The target is a bacterial anti-sigma factor antagonist. Its site is a mostly helical surface that mixes nonpolar side chains with polar and positively charged ones.

Target sequence: MEIASEKEKDWVVVSVTGRIDAVTAPEFEKALAEQVARGEKNFLLNFIGLDYISSAGLRSILATAQKLKPGGGKMIFSGLRGTVRDIFQISGFATMFKIFDTREDALK

Starting binder, a 73-residue miniprotein: MTNRQFFNELIDINPEILPSKKPEIQAFKKSFLKSIGASDDEDDDGGLTREQVVKGMKALVKKYEPEYKEVFQ

Structure prediction before any mutation:
């Protein structure tokens, strides 16, 4: 699993490549927590390179989004494909969060 | 991972999403499993297809769709 973070406009863009599973979810959650600790409030999770997400990954997303909520922070997603898109739909995450086809659409 | 384990992992996130609906979600889980003839033993691998998992999860999300939309307003 590879994670890259960069700032674009008022958003931190977190791009994940590979898989978020029970083994890698702690590293993923830690990467998000470090951005929260830096004061970032608006998160775009760019999942165009993501091939799989487990329930542990979904819980890490939920935990981070809950941390952002009191400060008025936002979490949005781009590039959901295949199995990851299906998991977001059936889990209710696609109903809770705004989902965009591309990073560019998300940042307009 | 079995289809039963996958269902349990997904549906058991929902009391964390909607804590005020925890008893109703737990009742929904039991009612749904009963309706398809699945064992009430949570460690039992029997009785679920992938299609049943998808159907059960989609039904729950639809039931609480307004609440889901408001979680992170």
């Amino acid at each position: 699993m590879e994670i890259a973070s960069e700032k674009e406009k008022d958003w931190v863009v977190v791009s994940v490549t590979g898989r978020i599973d029970a083994v890698t979810a702690p590293e993923f959650e830690k990467a998000l927590a470090e951005q929260v600790a830096r004061g970032e409030k608006n998160f775009l999770l760019n999942f165009i390179g993501l091939d799989y997400i487990s329930s542990a990954g979904l819980r890490s997303i939920l935990a981070t989004a809950q941390k952002l909520k009191p400060g008025g922070g936002k979490m949005i997603f781009s590039g959901l494909r295949g199995t990851v898109r299906d998991i977001f739909q059936i889990s209710g995450f696609a109903t809770m969060f705004k989902i965009f086809d591309t990073r560019e659409d998300a940042l307009k | 991972m079995t289809n039963r384990q996958f269902f349990n992992e997904l549906i058991d996130i929902n009391p964390e999403i909607l804590p005020s609906k925890k008893p109703e979600i737990q009742a929904f889980k039991k009612s749904f499993l009963k309706s398809i003839g699945a064992s009430d033993d949570e460690d039992d691998d029997g009785g679920l297809t992938r299609e049943q998992v998808v159907k059960g999860m989609k039904a729950l999300v639809k039931k609480y769709e307004p609440e889901y939309k408001e979680v992170f307003q």

The binder lays helices 1 and 3 and a terminal loop against the target, roughly across target residues 55–69 and 87–97. All structures and outcomes here are computed by a structural model, so they are plausible but unverified. Each trial is compared with the template, the best design so far, and replacements always refer to the binder.

Trial 1 is V61A+Q73N. V61, in helix 3, rests on target G92, while Q73, at the chain's end, has no lasting contact. One would expect this variant to bind much more weakly than the template. The model cannot place it reliably. Alanine may be too small to cover the surface at a glycine, though the two replacements are not separated.

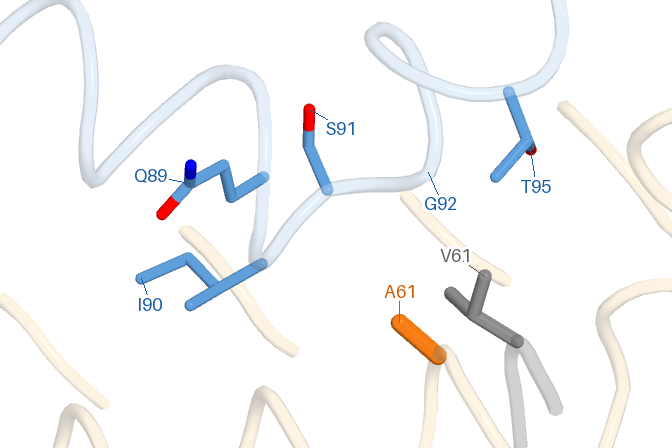
V61A near target I90, S91 and G92, with the old side chain gray, the new one orange and target residues blue. Throughout, dashed lines are the polar contacts of just the one model drawn; the description keeps to bonds found in a majority of the models.

Trial 2 is F6L+E16R, both in helix 1. F6 lies against target I90, and E16 forms a salt bridge with target R59. The pair is predicted to render the binder less potent. L6 loses steady contact. R16 hydrogen-bonds to target Q66 through backbone atoms but puts a positive charge beside target R59. Charge repulsion, lost packing or both could be responsible.

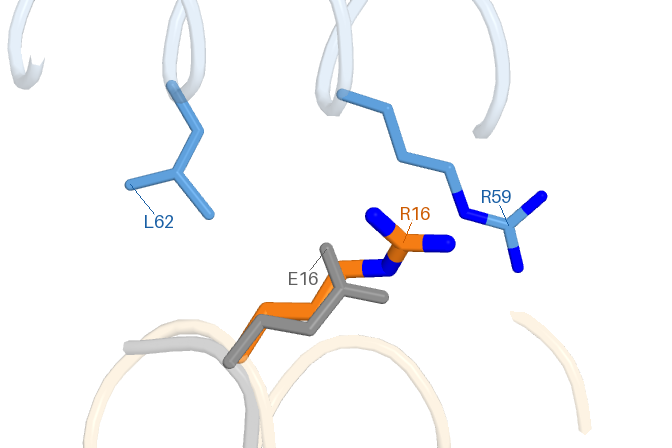
E16R beside target R59 and L62.

Trial 3 is Y68T. This helix 3 tyrosine spans target G92, T95 and M96. In the model, the Y68T form grips the target far less tightly. Threonine reaches only M96, and binder K58 leaves target I90. A short side chain that branches next to the backbone probably covers this patch poorly and suits the helix badly.

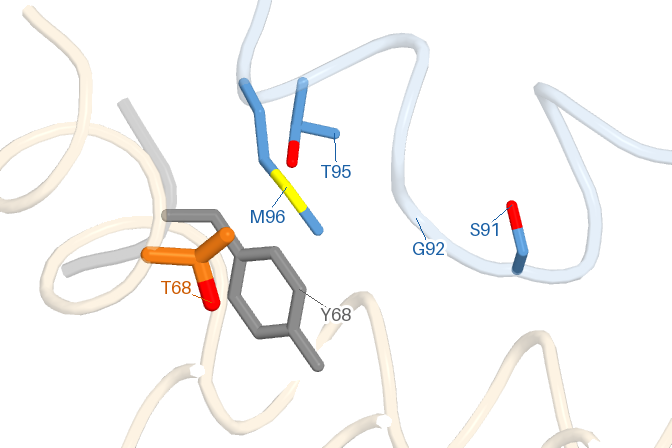
Y68T with target G92, T95 and M96.

Trial 4 is E65S+F72Y. E65, in helix 3, just grazes target T95, whereas F72, in the terminal loop, nestles among target L62, A65, Q66, M96 and F97. Think of the pair as a large predicted downgrade to binding. No dependable pose emerges. Serine may weaken the helix, or the added hydroxyl may disturb the pocket; this trial cannot say which.

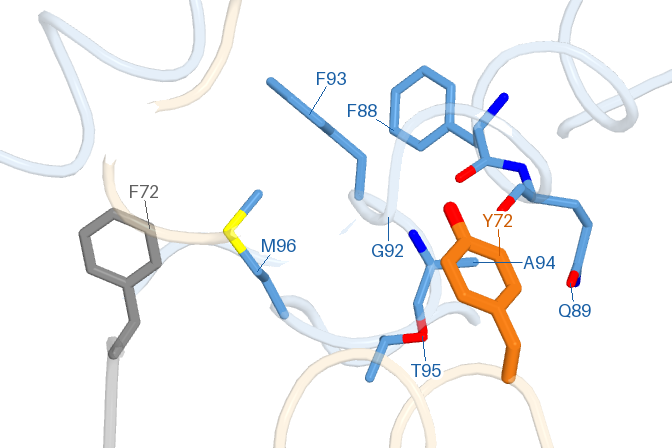
F72Y laid onto the earlier design's pose, near target F93, T95 and M96.

Trial 5 is F6G+V71W. F6 contacts target I90, and V71, at the end of helix 3, touches target M96 and makes a backbone hydrogen bond to target K69. Computationally, this binder compares very unfavorably with the template. Its placement is uncertain. Glycine removes a nonpolar contact and tends to loosen helices, while tryptophan may be too bulky, so either could be at fault.

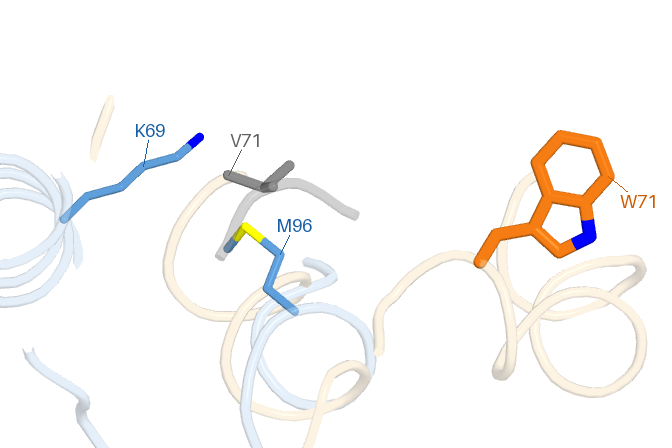
V71W laid onto the earlier design's pose, beside target K69 and M96.

Trial 6 is E9T+E65I. E9, in helix 1, sits against target S55 and hydrogen-bonds to it, and E65 brushes target T95. The variant will presumably bind much more weakly than the template. Again the model settles on no trustworthy pose. Both replacements put a beta-branched residue into a helix, which may cost stability, but neither is tested alone.

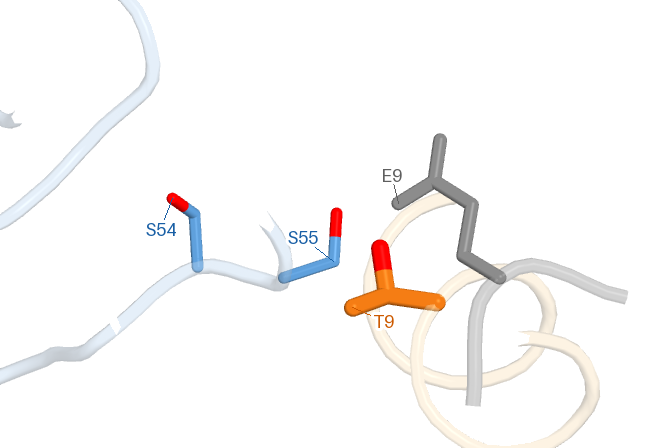
E9T next to target S54 and S55.

Trial 7 is V61I, at the valine over target G92. One would expect it to bind about as tightly as the template. Isoleucine keeps G92 and adds target T95, while binder K58 and K69 lose target I90 and T95, respectively. The gain and losses may cancel.

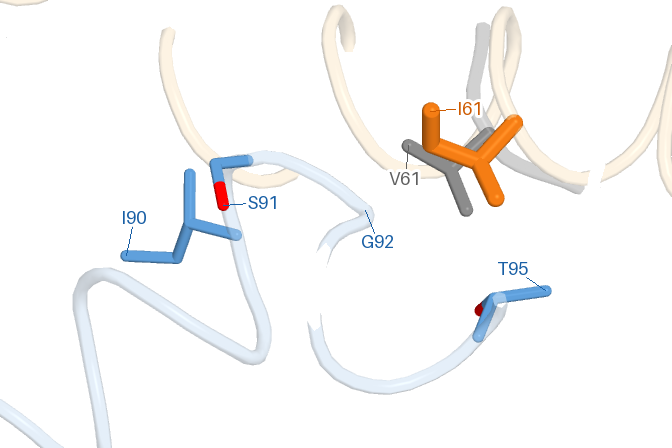
V61I with target I90, G92 and T95.

Trial 8 is E9D, shortening the acid that hydrogen-bonds to target S55. This is predicted to render the binder less potent. Aspartate keeps both the hydrogen bond and the packing, so the contacts do not explain the drop.

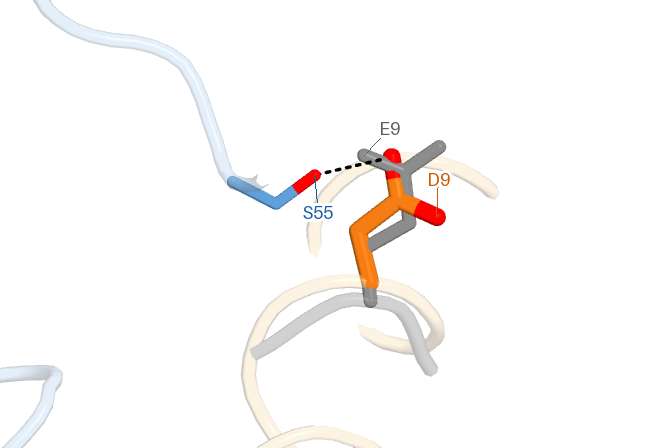
E9D beside target S55.

Trial 9 is V61I+Y68I. V61 covers target G92, and Y68 covers target G92, T95 and M96. The modelled grip of this form is far weaker. I61 touches target S91 and G92, I68 retains only T95 and M96, and binder K58 leaves target I90. Since V61I alone is neutral, Y68I is the likelier cause. Like threonine, isoleucine is beta-branched and may fit this helical position poorly.

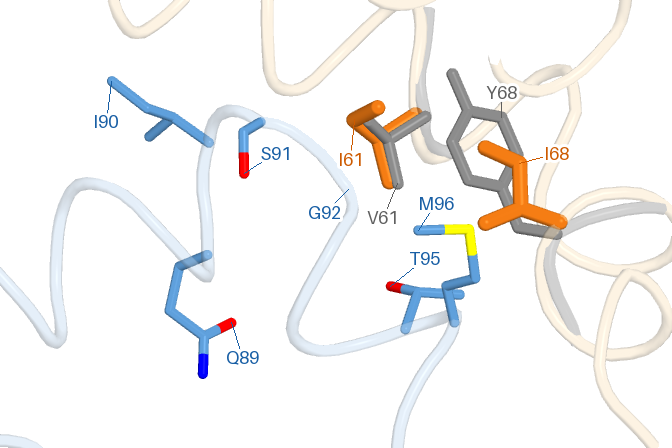
V61I and Y68I near target S91, G92, T95 and M96.

Trial 10 is I17Y. I17, in helix 1, leans on target L62 and M96. Think of I17Y as neutral for predicted binding. Tyrosine keeps both, adds target F93 and hydrogen-bonds to the backbone of target S91, while binder I13 loses target S55. There seems to be room for a ring, but no net benefit.

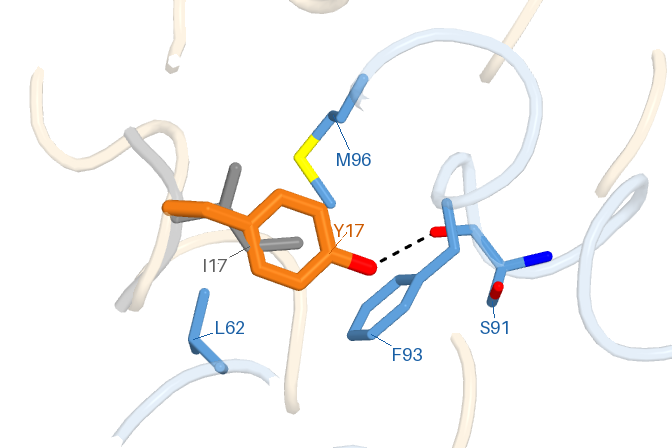
I17Y among target L62, S91, F93 and M96.

Trial 11 is P15I. This helix 1 proline makes no steady contact with the target. Computationally, the P15I binder compares favorably, and it becomes the template. Isoleucine makes no steady contact either, but nearby residues shift. Binder E9 trades its hydrogen bond to target S55 for a salt bridge with target R59, binder L10 reaches target S91, and binder N14 hydrogen-bonds to the S91 backbone. Proline lacks the amide hydrogen that helices use, so removing it probably lets helix 1 seat better.

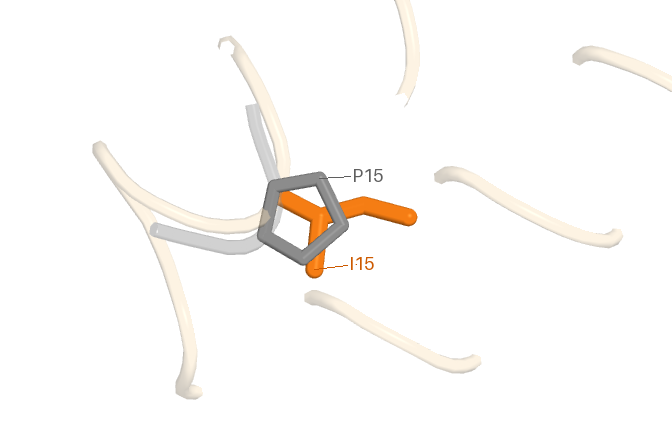
P15I, with no target residue close enough to be drawn.

Trial 12 is L10I+I13N, both in helix 1. L10 touches target I90 and S91, and I13 lies across target S55, L58 and R59. The variant will presumably bind much more weakly than the template. I10 keeps only I90, and N13 merely skims the surface. Binder F6 gains target I87 and binder N14 shifts its hydrogen bond to the target I90 backbone, but the E9 salt bridge disappears. A polar amide facing target L58 is a plausible cause, though L10I may contribute.

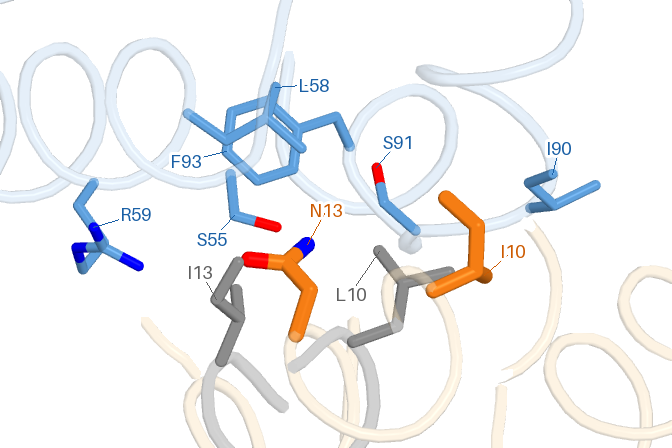
I13N and L10I near target S55, L58, R59, I90 and S91.

Trial 13 is E9D+Y68L. In the current template, E9 touches target S55 and pairs with target R59, while Y68 contacts only target T95. One would expect this variant to bind more tightly, and both replacements join P15I in the template. D9 hydrogen-bonds to S55 while keeping the salt bridge, and L68 covers both T95 and target M96. Target F93 now meets binder I13 instead of I17. Leucine favors helices more than threonine or isoleucine does, which may matter at 68. E9D alone lowers predicted binding in the starting design, so either Y68L outweighs it or aspartate works better after P15I.

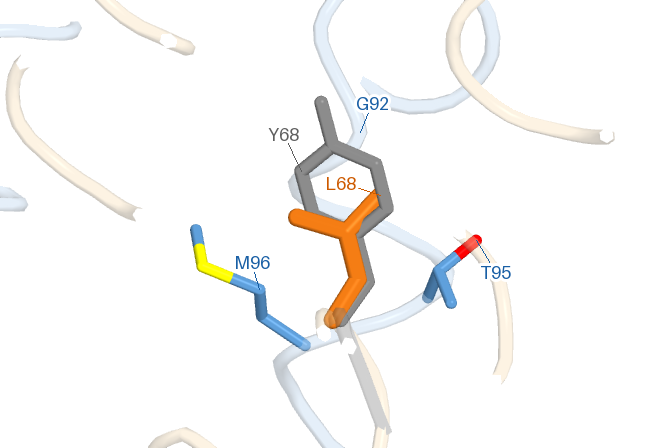
Y68L with target G92, T95 and M96.

Trial 14 is D9N, at the aspartate linking target S55 and R59. The replacement is predicted to leave the binder about equally potent. Asparagine holds on to S55 but gives up the salt bridge, suggesting that the charge is dispensable here.

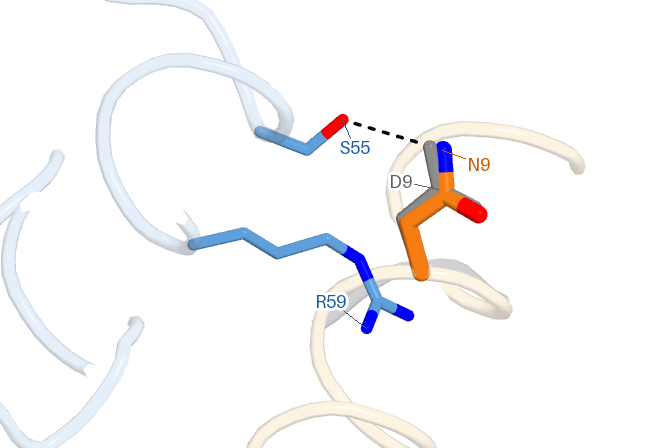
D9N beside target S55 and R59.

Trial 15 is I13A. I13 now lies against target S55, L58, R59 and F93. In the model, the I13A form grips the target far less tightly. Alanine keeps none of these contacts steadily. This single replacement points to nonpolar bulk at 13 as a mainstay of the interface, consistent with the variant containing I13N.

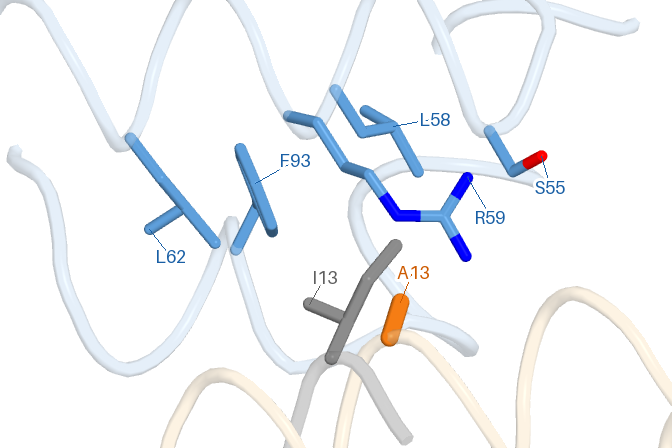
I13A facing target S55, L58, R59 and F93.

Trial 16 is K58N. This helix 3 lysine rests against target I90. Think of K58N as a neutral replacement for predicted binding. Asparagine hardly reaches I90, so that contact probably matters little, and its loss is unlikely to explain earlier declines.

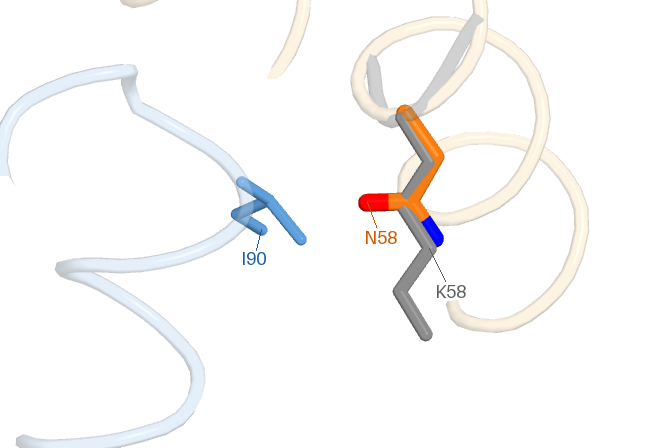
K58N near target I90.

Trial 17 is N14D+K58E. N14 hydrogen-bonds to the backbone of target S91, and K58 touches target I90. Computationally, this binder performs comparably to the template. Both new acids only graze their former partners. Unless the effects offset each other, neither original contact seems essential.

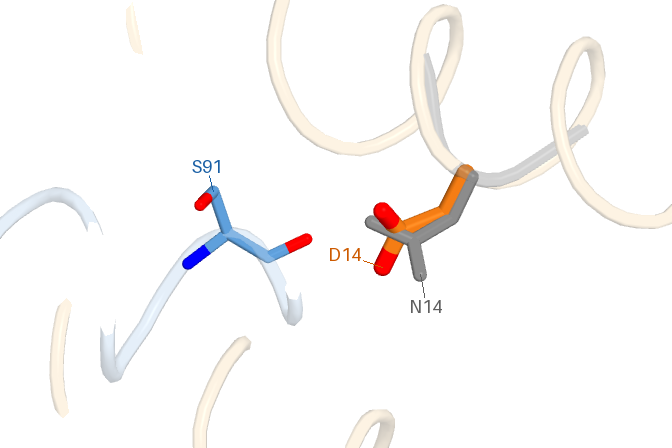
N14D near target S91.

Trial 18 is F72Y. F72 sits among target L62, A65, Q66, K69, M96 and F97. The variant will presumably bind on par with the template. Tyrosine lets go of L62 and Q66 but keeps the rest, while binder I13 loses target S55 and binder L68 loses target M96. The pocket appears to accept either ring. That casts suspicion on E65S in trial 4, although the template has since changed.

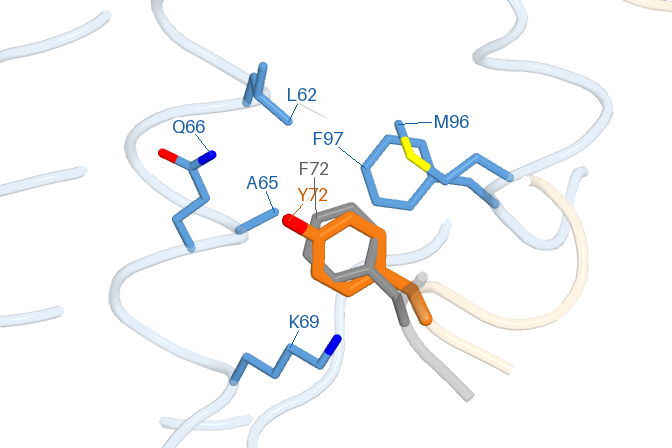
F72Y among target L62, A65, Q66, K69, M96 and F97.

The best design overall comes from trial 13 and carries E9D+P15I+Y68L. Its modelled interface is confident, and it is predicted to bind far better than the starting binder.

Final sequence: MTNRQFFNDLIDINIEILPSKKPEIQAFKKSFLKSIGASDDEDDDGGLTREQVVKGMKALVKKYEPELKEVFQ

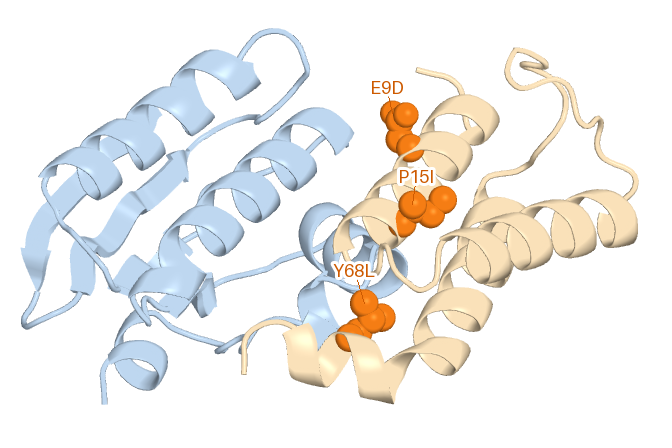
The final complex, with the target pale blue, the binder pale orange and side chains that differ from the start as orange spheres.

For this target, the predictions favor nonpolar packing from well-formed helices. The clearest need is a bulky hydrophobe at binder position 13, against target L58 and F93. Leucine or tyrosine suits 68 near target T95 and M96, an aromatic ring at 72 fills the pocket by target A65 and F97, and valine or isoleucine at 61 covers target G92. Position 17 takes isoleucine or tyrosine against target L62. Binder F6 and L10 cover target I90 and are worth keeping, though neither is tested alone. Near target S55 and R59, the final design takes aspartate or asparagine at 9 and keeps glutamate at 16. Positions 14 and 58 appear forgiving.

The predictions argue against proline at 15, small or polar residues at 13, and beta-branched residues at 68. Paired replacements give more tentative warnings against a positive charge beside target R59, shrinking F6 or V61, enlarging V71, and replacing E65.